Mutations in a nanobody designed against the UPF0102 protein VP0448

Target, the bacterial UPF0102 protein VP0448: MGLFSKRQIGNQYETLAKQYLQRQGLRFLDQNYLTKFGEIDLIFQQDETIVFVEVKYRKNDHFGSAAEMVTNAKMRKLIKTAQVWLSQQRTMNTIDYRFDVIAIHDSGRDINWIQNAISEG

Starting nanobody (VHH): QVQLQESGGGLVQAGGSLRLSCTTSGFTSRIYILSWFRQAPGEEREFVGAISRRKGDTDYADSVKGRFTISRDNAKNTFYLQMNSLKTEDTAVYYCAASRTVLPTGEEYYDYWGQGTQVTVSS

Backbone model:
């Protein structure tokens, strides 16, 4: 019998994803960034690129493609939310950025990092 | 070990000029931004200006634009803050800092800091 809410279980998976990306050498910047347009689960930097991360939990053993895991409506919300975050940063140059997905399966035993999972076109 | 050390602080009359130096060592390719911050007594540390390490682009706080200039000498592993037309409100401890992020202004984004050098501008 589970004693945790869906929110609490989601927070555990976001923590696993954060720790995973930190182990890959990425620099943590922000989490749970909320706007009227939507929310971004995690924000990192890899090299000179800002990485906006969506965390997904899946029960099955295979990983869907990144496009199959994010609807067009969700994608538009993520892009708008990312643009708000970027506009709040004082910058010297245009900032390079991308959208990745962390897919977590099998109660956290299987973590798949899908880079460039969401394309603006 | 990454290290930064400021020098060149001191006492100067309003309207005068001063150049600060930040000597660096142990830098990796993952350090992207070099910056100056300052802290007046009783105030939070504030952004003064930054220079990108690869392209040399600069940005400055509005309060110092047109008066302060950041430059670098890669052969000496040193970057500078040239302060002109100094005002009494420029009195502060000045810190140099380095960031592994591409984000220049939030002090939380800076991983390495010097110990600071005092600049006092008298009327």
């Amino acid at each position: 019998m589970g004693l945790f809410s869906k929110r609490q279980i989601g927070n555990q998976y976001e923590t696993l994803a954060k720790q995973y990306l930190q182990r890959q050498g990425l620099r943590f910047l922000d989490q749970n960034y909320l706007t009227k347009f939507g929310e971004i689960d995690l924000i990192f930097q890899q090299d000179e690129t800002i990485v906006f991360v969506e965390v997904k939990y899946r029960k099955n053993d295979h990983f869907g493609s990144a496009a199959e895991m994010v609807t067009n409506a969700k994608m538009r919300k993520l892009i708008k939310t990312a643009q708000v975050w970027l506009s709040q940063q004082r910058t010297m140059n245009t900032i390079d950025y991308r959208f990745d997905v962390i897919a977590i399966h099998d109660s956290g035993r299987d973590i798949n990092w899908i880079q460039n999972a969401i394309s603006e076109g | 070990q990454v290290q930064l050390q400021e020098s060149g602080g001191g006492l100067v009359q309003a309207g005068g000029s001063l150049r600060l130096s930040c000597t660096t060592s142990g830098f990796t390719s993952r350090i992207y931004i070099l910056s100056w911050f300052r802290q007046a007594p009783g105030e939070e540390r504030e952004f003064v200006g930054a220079i990108s390490r690869r392209k040399g682009d600069t940005d400055y706080a509005d309060s110092v634009k047109g008066r302060f200039t950041i430059s670098r000498d890669n052969a000496k592993n040193t970057f500078y803050l040239q302060m002109n037309s100094l005002k009494t409100e420029d009195t502060a401890v000045y810190y140099c800092a380095a960031s592994r992020t591409v984000l220049p202004t939030g002090e939380e984004y800076y991983d390495y800091w010097g110990q600071g050098t005092q600049v006092t501008v008298s009327s």

Residues are numbered sequentially along each chain, not by an antibody scheme. The site on the target includes strand residues R27, L29, Q45 and I50, helix residues W85 and Q89, an acidic loop carrying D47 and E48, and a loop running from R90 to D96.

In the starting nanobody, CDR3 lies across the strands and reaches target R90, T91 and M92. CDR1 and CDR2 each touch both target loops, and the framework also meets R90. Nothing here is measured in a laboratory: all structures are predicted, and each effect is judged by how a model rates the interface.

Step 1. T58->S/L103->D/Y109->F ranks worse than the starting design. Binder L103 originally rests against target L29 and Q89, binder Y109 also covers L29, and binder T58 only grazes target M92. The mutant has no reliable predicted pose. A charged aspartate beside the nonpolar L29 is a plausible cost, but the three effects cannot be separated.

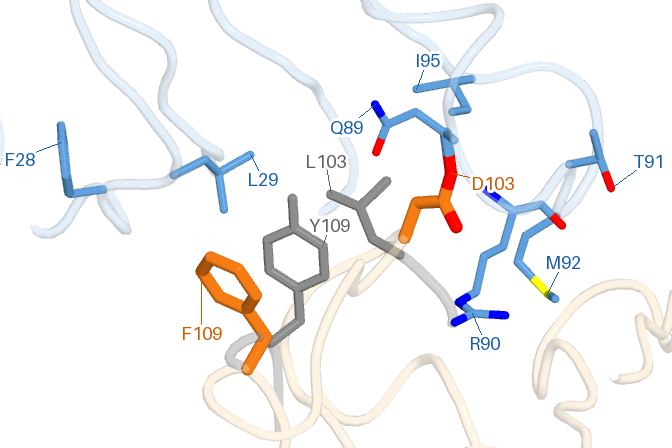
Binder mutations L103->D and Y109->F near target L29, Q89 and M92, with old side chains in gray, new ones in orange and target residues in blue. Throughout, dashed lines are the polar contacts of just the one model drawn; the text counts only contacts that most of the models share.

Step 2. Y32->M is predicted to be harmful relative to the starting design. This CDR1 tyrosine lies against target D47 and E48, and the model cannot place the methionine variant with confidence. A flexible side chain may be a poor substitute for a flat ring on this loop.

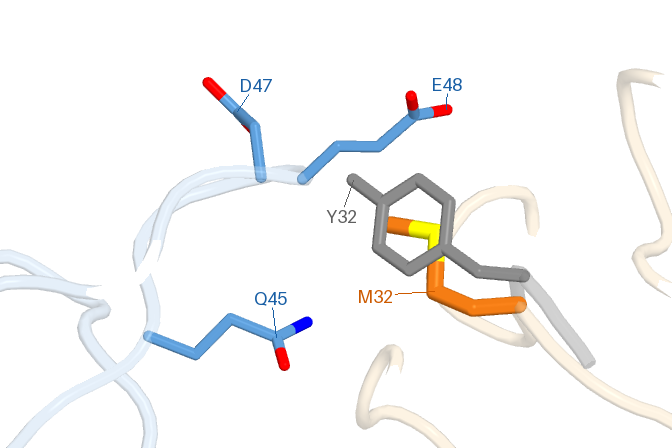
Binder Y32->M beside target Q45, D47 and E48.

Step 3. With Y32->R/D57->Y, predicted affinity decreases from the starting level. The binder gives up the tyrosine on the acidic loop and the CDR2 aspartate that hydrogen-bonds to target N93. Arginine could in principle pair with target D47 or E48, but no dependable structure shows such a pairing.

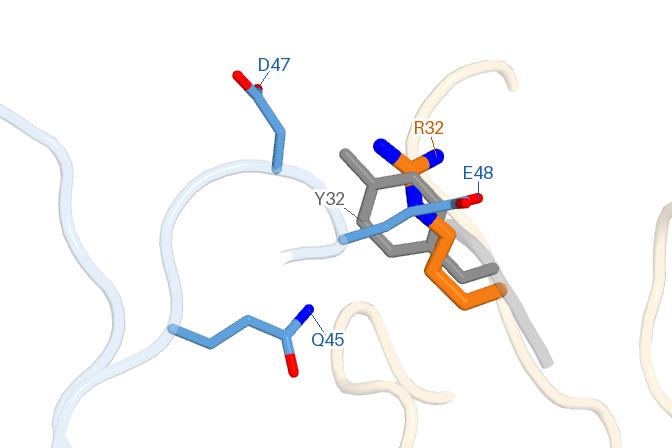
Binder Y32->R with target Q45, D47 and E48.

Step 4. R30->Y/D111->F underperforms the starting design in silico. Binder R30 forms a salt bridge with target D47, as binder D111 does with target R27. Uncharged aromatic residues cannot keep these pairings, which may explain the decline, although where the new rings sit is uncertain.

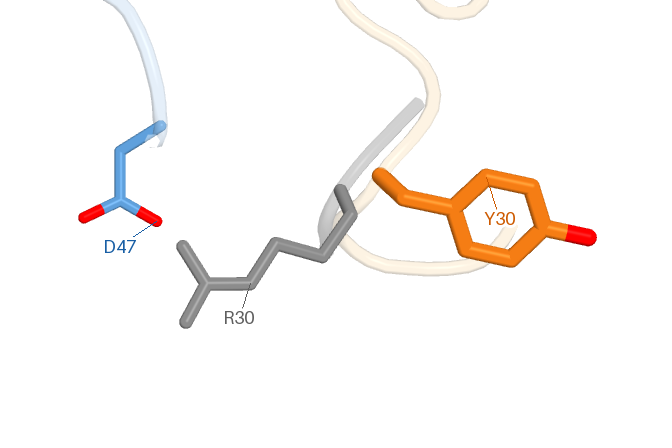
Binder R30->Y next to target D47.

Step 5. Y32->L/Y109->E ranks far below the starting design. The mutations remove aromatic packing from separate patches, target D47 and E48 under CDR1 and target L29 under CDR3. No trustworthy pose emerges, and this step alone does not show how the loss is shared.

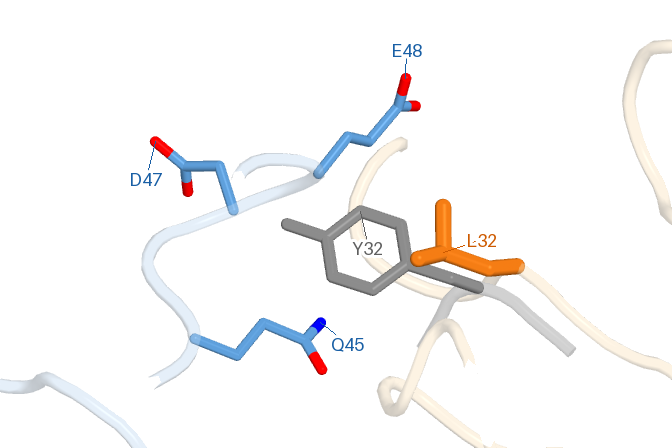
Binder Y32->L near target Q45, D47 and E48.

Step 6. Y32->R/R54->K/T101->L is predicted to be very harmful to the starting design. Besides the ring on the acidic loop, it replaces binder R54, which forms a salt bridge with target E48, and binder T101, which sits against target R27 and L29. Lysine keeps the charge with a different geometry, while leucine adds bulk. Without a credible model of the complex, no single cause can be assigned.

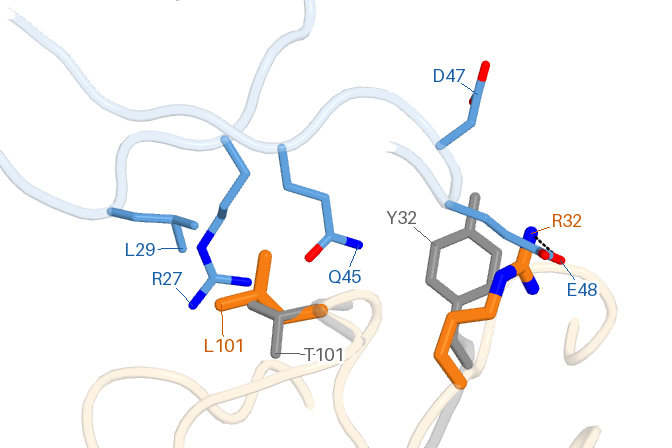
Binder T101->L and Y32->R with target R27, L29, Q45, D47 and E48.

Step 7. For T101->W alone, predicted affinity decreases sharply against the starting design. The small CDR3 threonine fits against target R27 and L29, whereas the tryptophan variant has no well-defined placement. One reading is that the loop, with its present neighbouring residues, cannot accommodate the large indole ring.

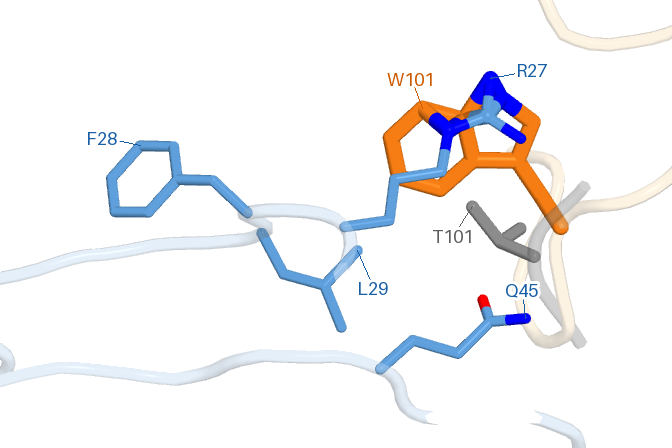
Binder T101->W beside target R27, F28, L29 and Q45.

Step 8. Y109->E on its own ranks far worse than the starting design. The binder tyrosine covers target L29, and a carboxylate is probably a poor partner for that nonpolar side chain, though the new contacts cannot be modelled reliably. This mutation could be enough to account for the large loss in step 5.

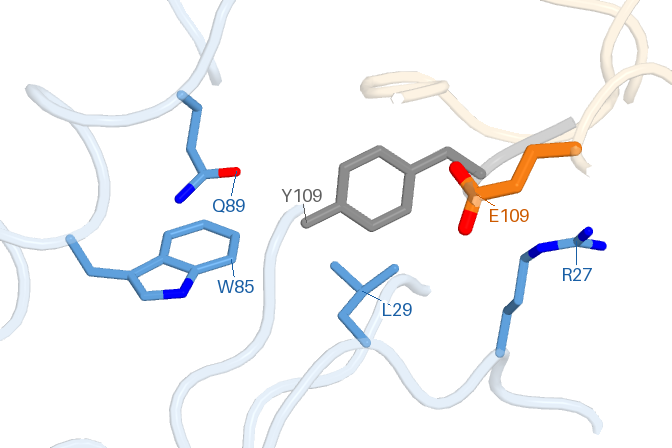
Binder Y109->E near target R27, L29, W85 and Q89.

Step 9. Y32->R, now isolated, underperforms the starting design in silico. The ring that lies on target D47 and E48 is gone, and no convincing pose replaces the original one. Complementary charge apparently does not make up for the tyrosine's packing.

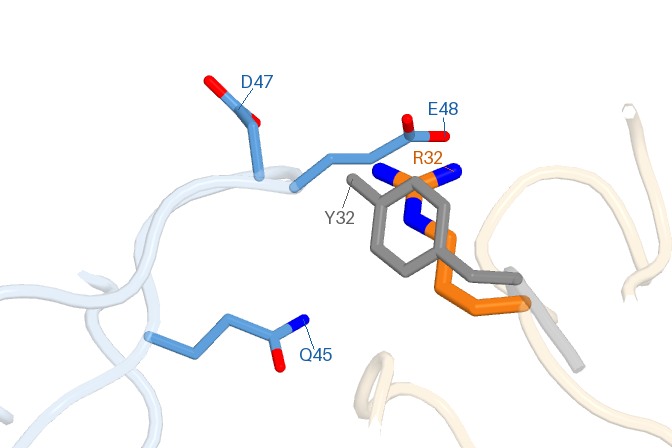
Binder Y32->R and the nearby target residues Q45, D47 and E48.

Step 10. Y32->K ranks worse than the starting design, and its binding mode is unresolved. Lysine, arginine and methionine each lower the ranking as single mutations. This suggests that the shape of binder Y32 matters more than the charge it could offer to target D47 and E48.

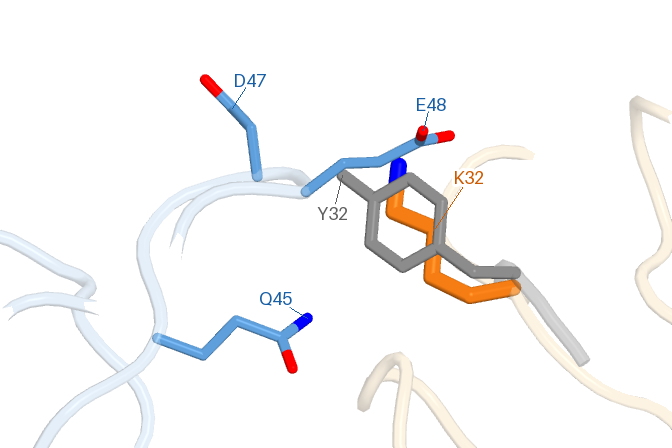
Binder Y32->K alongside target Q45, D47 and E48.

Step 11. Y32->G/T58->M causes a large decrease in predicted affinity from the starting design. Glycine leaves no side chain to meet the target's acidic loop and may loosen CDR1, while methionine enlarges a CDR2 residue that only brushes target M92. Either could contribute, and the prediction is too uncertain to show new contacts.

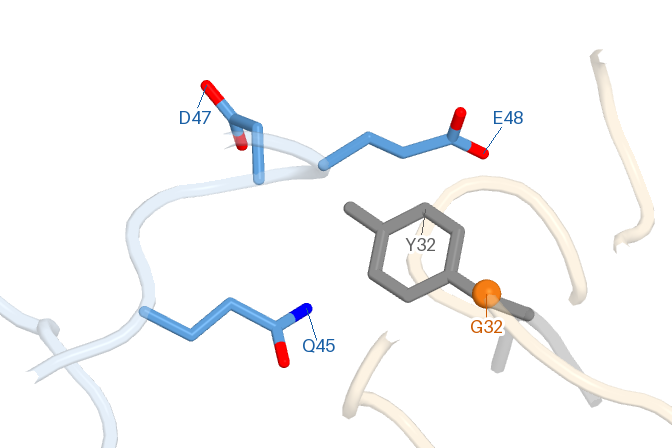
Binder Y32->G with target Q45, D47 and E48.

Step 12. Y32->K/D57->Y/T101->R ranks far worse than the starting design, which remains the best design so far. The original binder residues contact the target's acidic loop, N93 and the R27/L29 patch, respectively. The loss exceeds that of Y32->K alone, so the other mutations appear to add a cost. Repulsion between binder R101 and target R27 is possible, but there is no reliable structure to check it against.

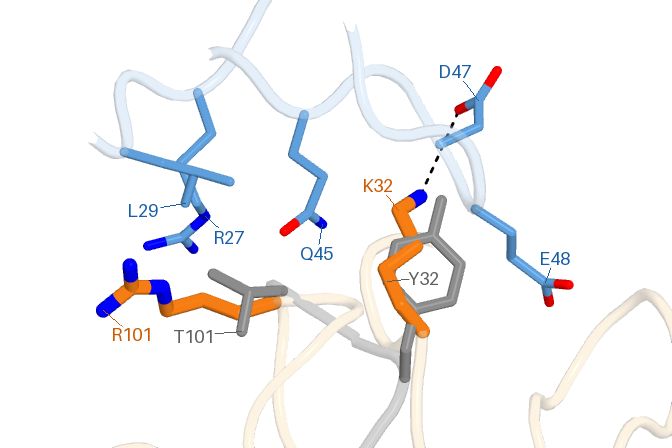
Binder Y32->K and T101->R near target R27, L29, Q45, D47 and E48.

Step 13. T105->R ranks better than the starting design and is carried forward. Like the threonine, the new CDR3 arginine lies against target R90, but it brings a positive charge close to another. Target R90 also loses its salt bridge with binder D59 and its backbone hydrogen bond with binder Y60. Arginines can stack despite their charge, yet these contacts do not explain the gain.

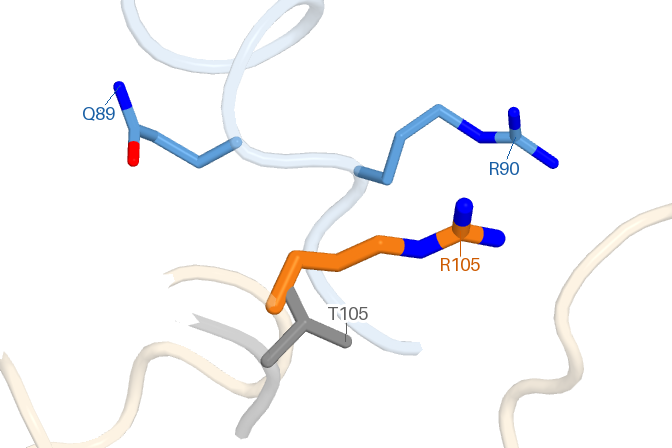
Binder T105->R beside target Q89 and R90.

Step 14. R100->S is predicted to be harmless, ranking about level with the best design so far, and is not kept. Binder R100 places a like charge near target R27. Serine hydrogen-bonds to R27 instead and preserves the backbone hydrogen bond to target Q45. The local chemistry looks more favorable, but by itself brings no clear benefit.

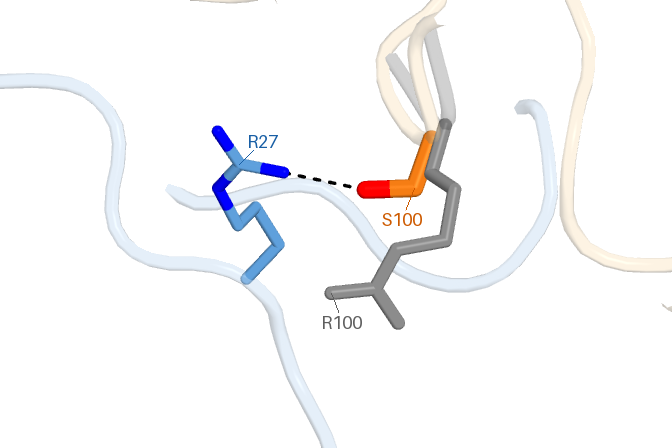
Binder R100->S next to target R27.

Step 15. R100->S/T101->W greatly outperforms the best design so far in silico, and both mutations join T105->R. Binder S100 hydrogen-bonds to target R27 and makes backbone hydrogen bonds to R27 and Q45. Binder W101 spans target R27 and L29, where the threonine in this background touches only R27. Elsewhere, binder R54 gains a salt bridge with target D96, and binder D57 contacts target T94 and bonds to its backbone. The contact of binder I33 with target M92 is lost, as is the salt bridge of binder D111 with R27.

Serine alone is neutral in step 14 and tryptophan alone is very harmful in step 7, so the benefit seems to depend on context. A small residue at position 100 may let CDR3 settle against the strand and make room for the indole. Step 7 also lacks R105, so a role for that residue cannot be excluded.

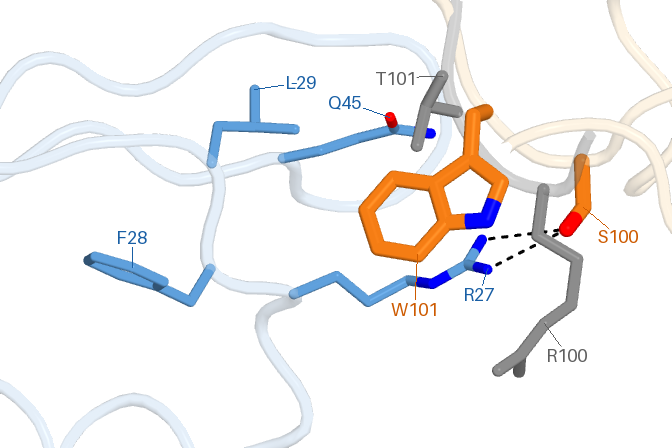
Binder T101->W and R100->S with target R27, F28, L29 and Q45.

Step 16. With R54->T/S100->T/P104->Q, predicted affinity increases over the best design so far, and all three mutations are kept. Binder T54 trades the arginine's salt bridges with target E48 and D96 for a hydrogen bond and packing with E48. Binder T100 retains the serine's bonds. Binder Q104 stays against target M92 and hydrogen-bonds to the backbone of R90, where proline offers only packing, and binder I33 regains its contact with M92. The new hydrogen bonds may help, but no mutation is tested separately.

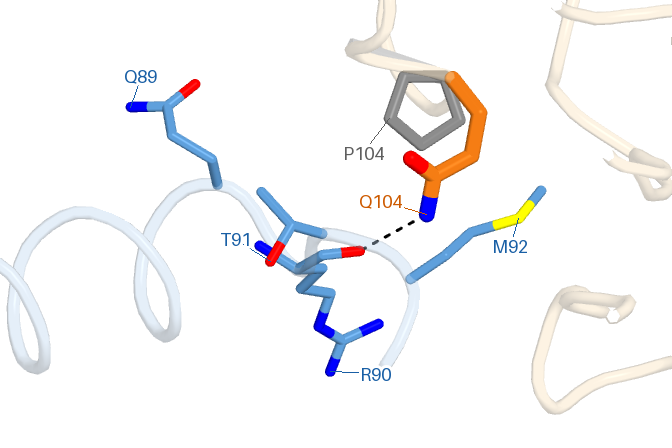
Binder P104->Q near target Q89, R90, T91 and M92.

The design from step 16 is the best overall. It carries R54->T/R100->T/T101->W/P104->Q/T105->R, ranks far better than the start and has a confidently predicted interface.

Final nanobody: QVQLQESGGGLVQAGGSLRLSCTTSGFTSRIYILSWFRQAPGEEREFVGAISRTKGDTDYADSVKGRFTISRDNAKNTFYLQMNSLKTEDTAVYYCAASTWVLQRGEEYYDYWGQGTQVTVSS

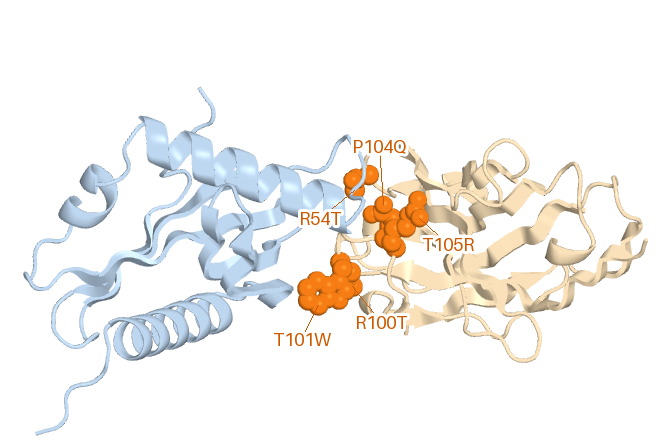
The whole final complex, with the target in pale blue, the binder in pale orange and the side chains that differ from the start as orange spheres.

Against this target, the predictions favor an interface carried mainly by CDR3. They prefer a small hydroxyl residue at binder position 100, bonded to target R27, together with tryptophan at 101 over R27 and L29. Nonpolar binder residues follow: V102, never varied, contacts target Q45, E48, I50 and I95, and L103 meets L29, W85 and Q89. Arginine is favored over threonine at 105, for reasons the contacts leave unclear. Binder Q104 and T54, supported only as part of a combination, supply hydrogen bonds to target R90 and E48, while K55 and D57 in CDR2 engage the target loop around T94.

The predictions also favor keeping tyrosine at binder positions 32 and 109. They argue against exchanging Y32 for a flexible or positive side chain, despite its acidic neighbours on the target, against placing an acidic residue by target L29, and against enlarging binder position 101 while arginine remains at 100.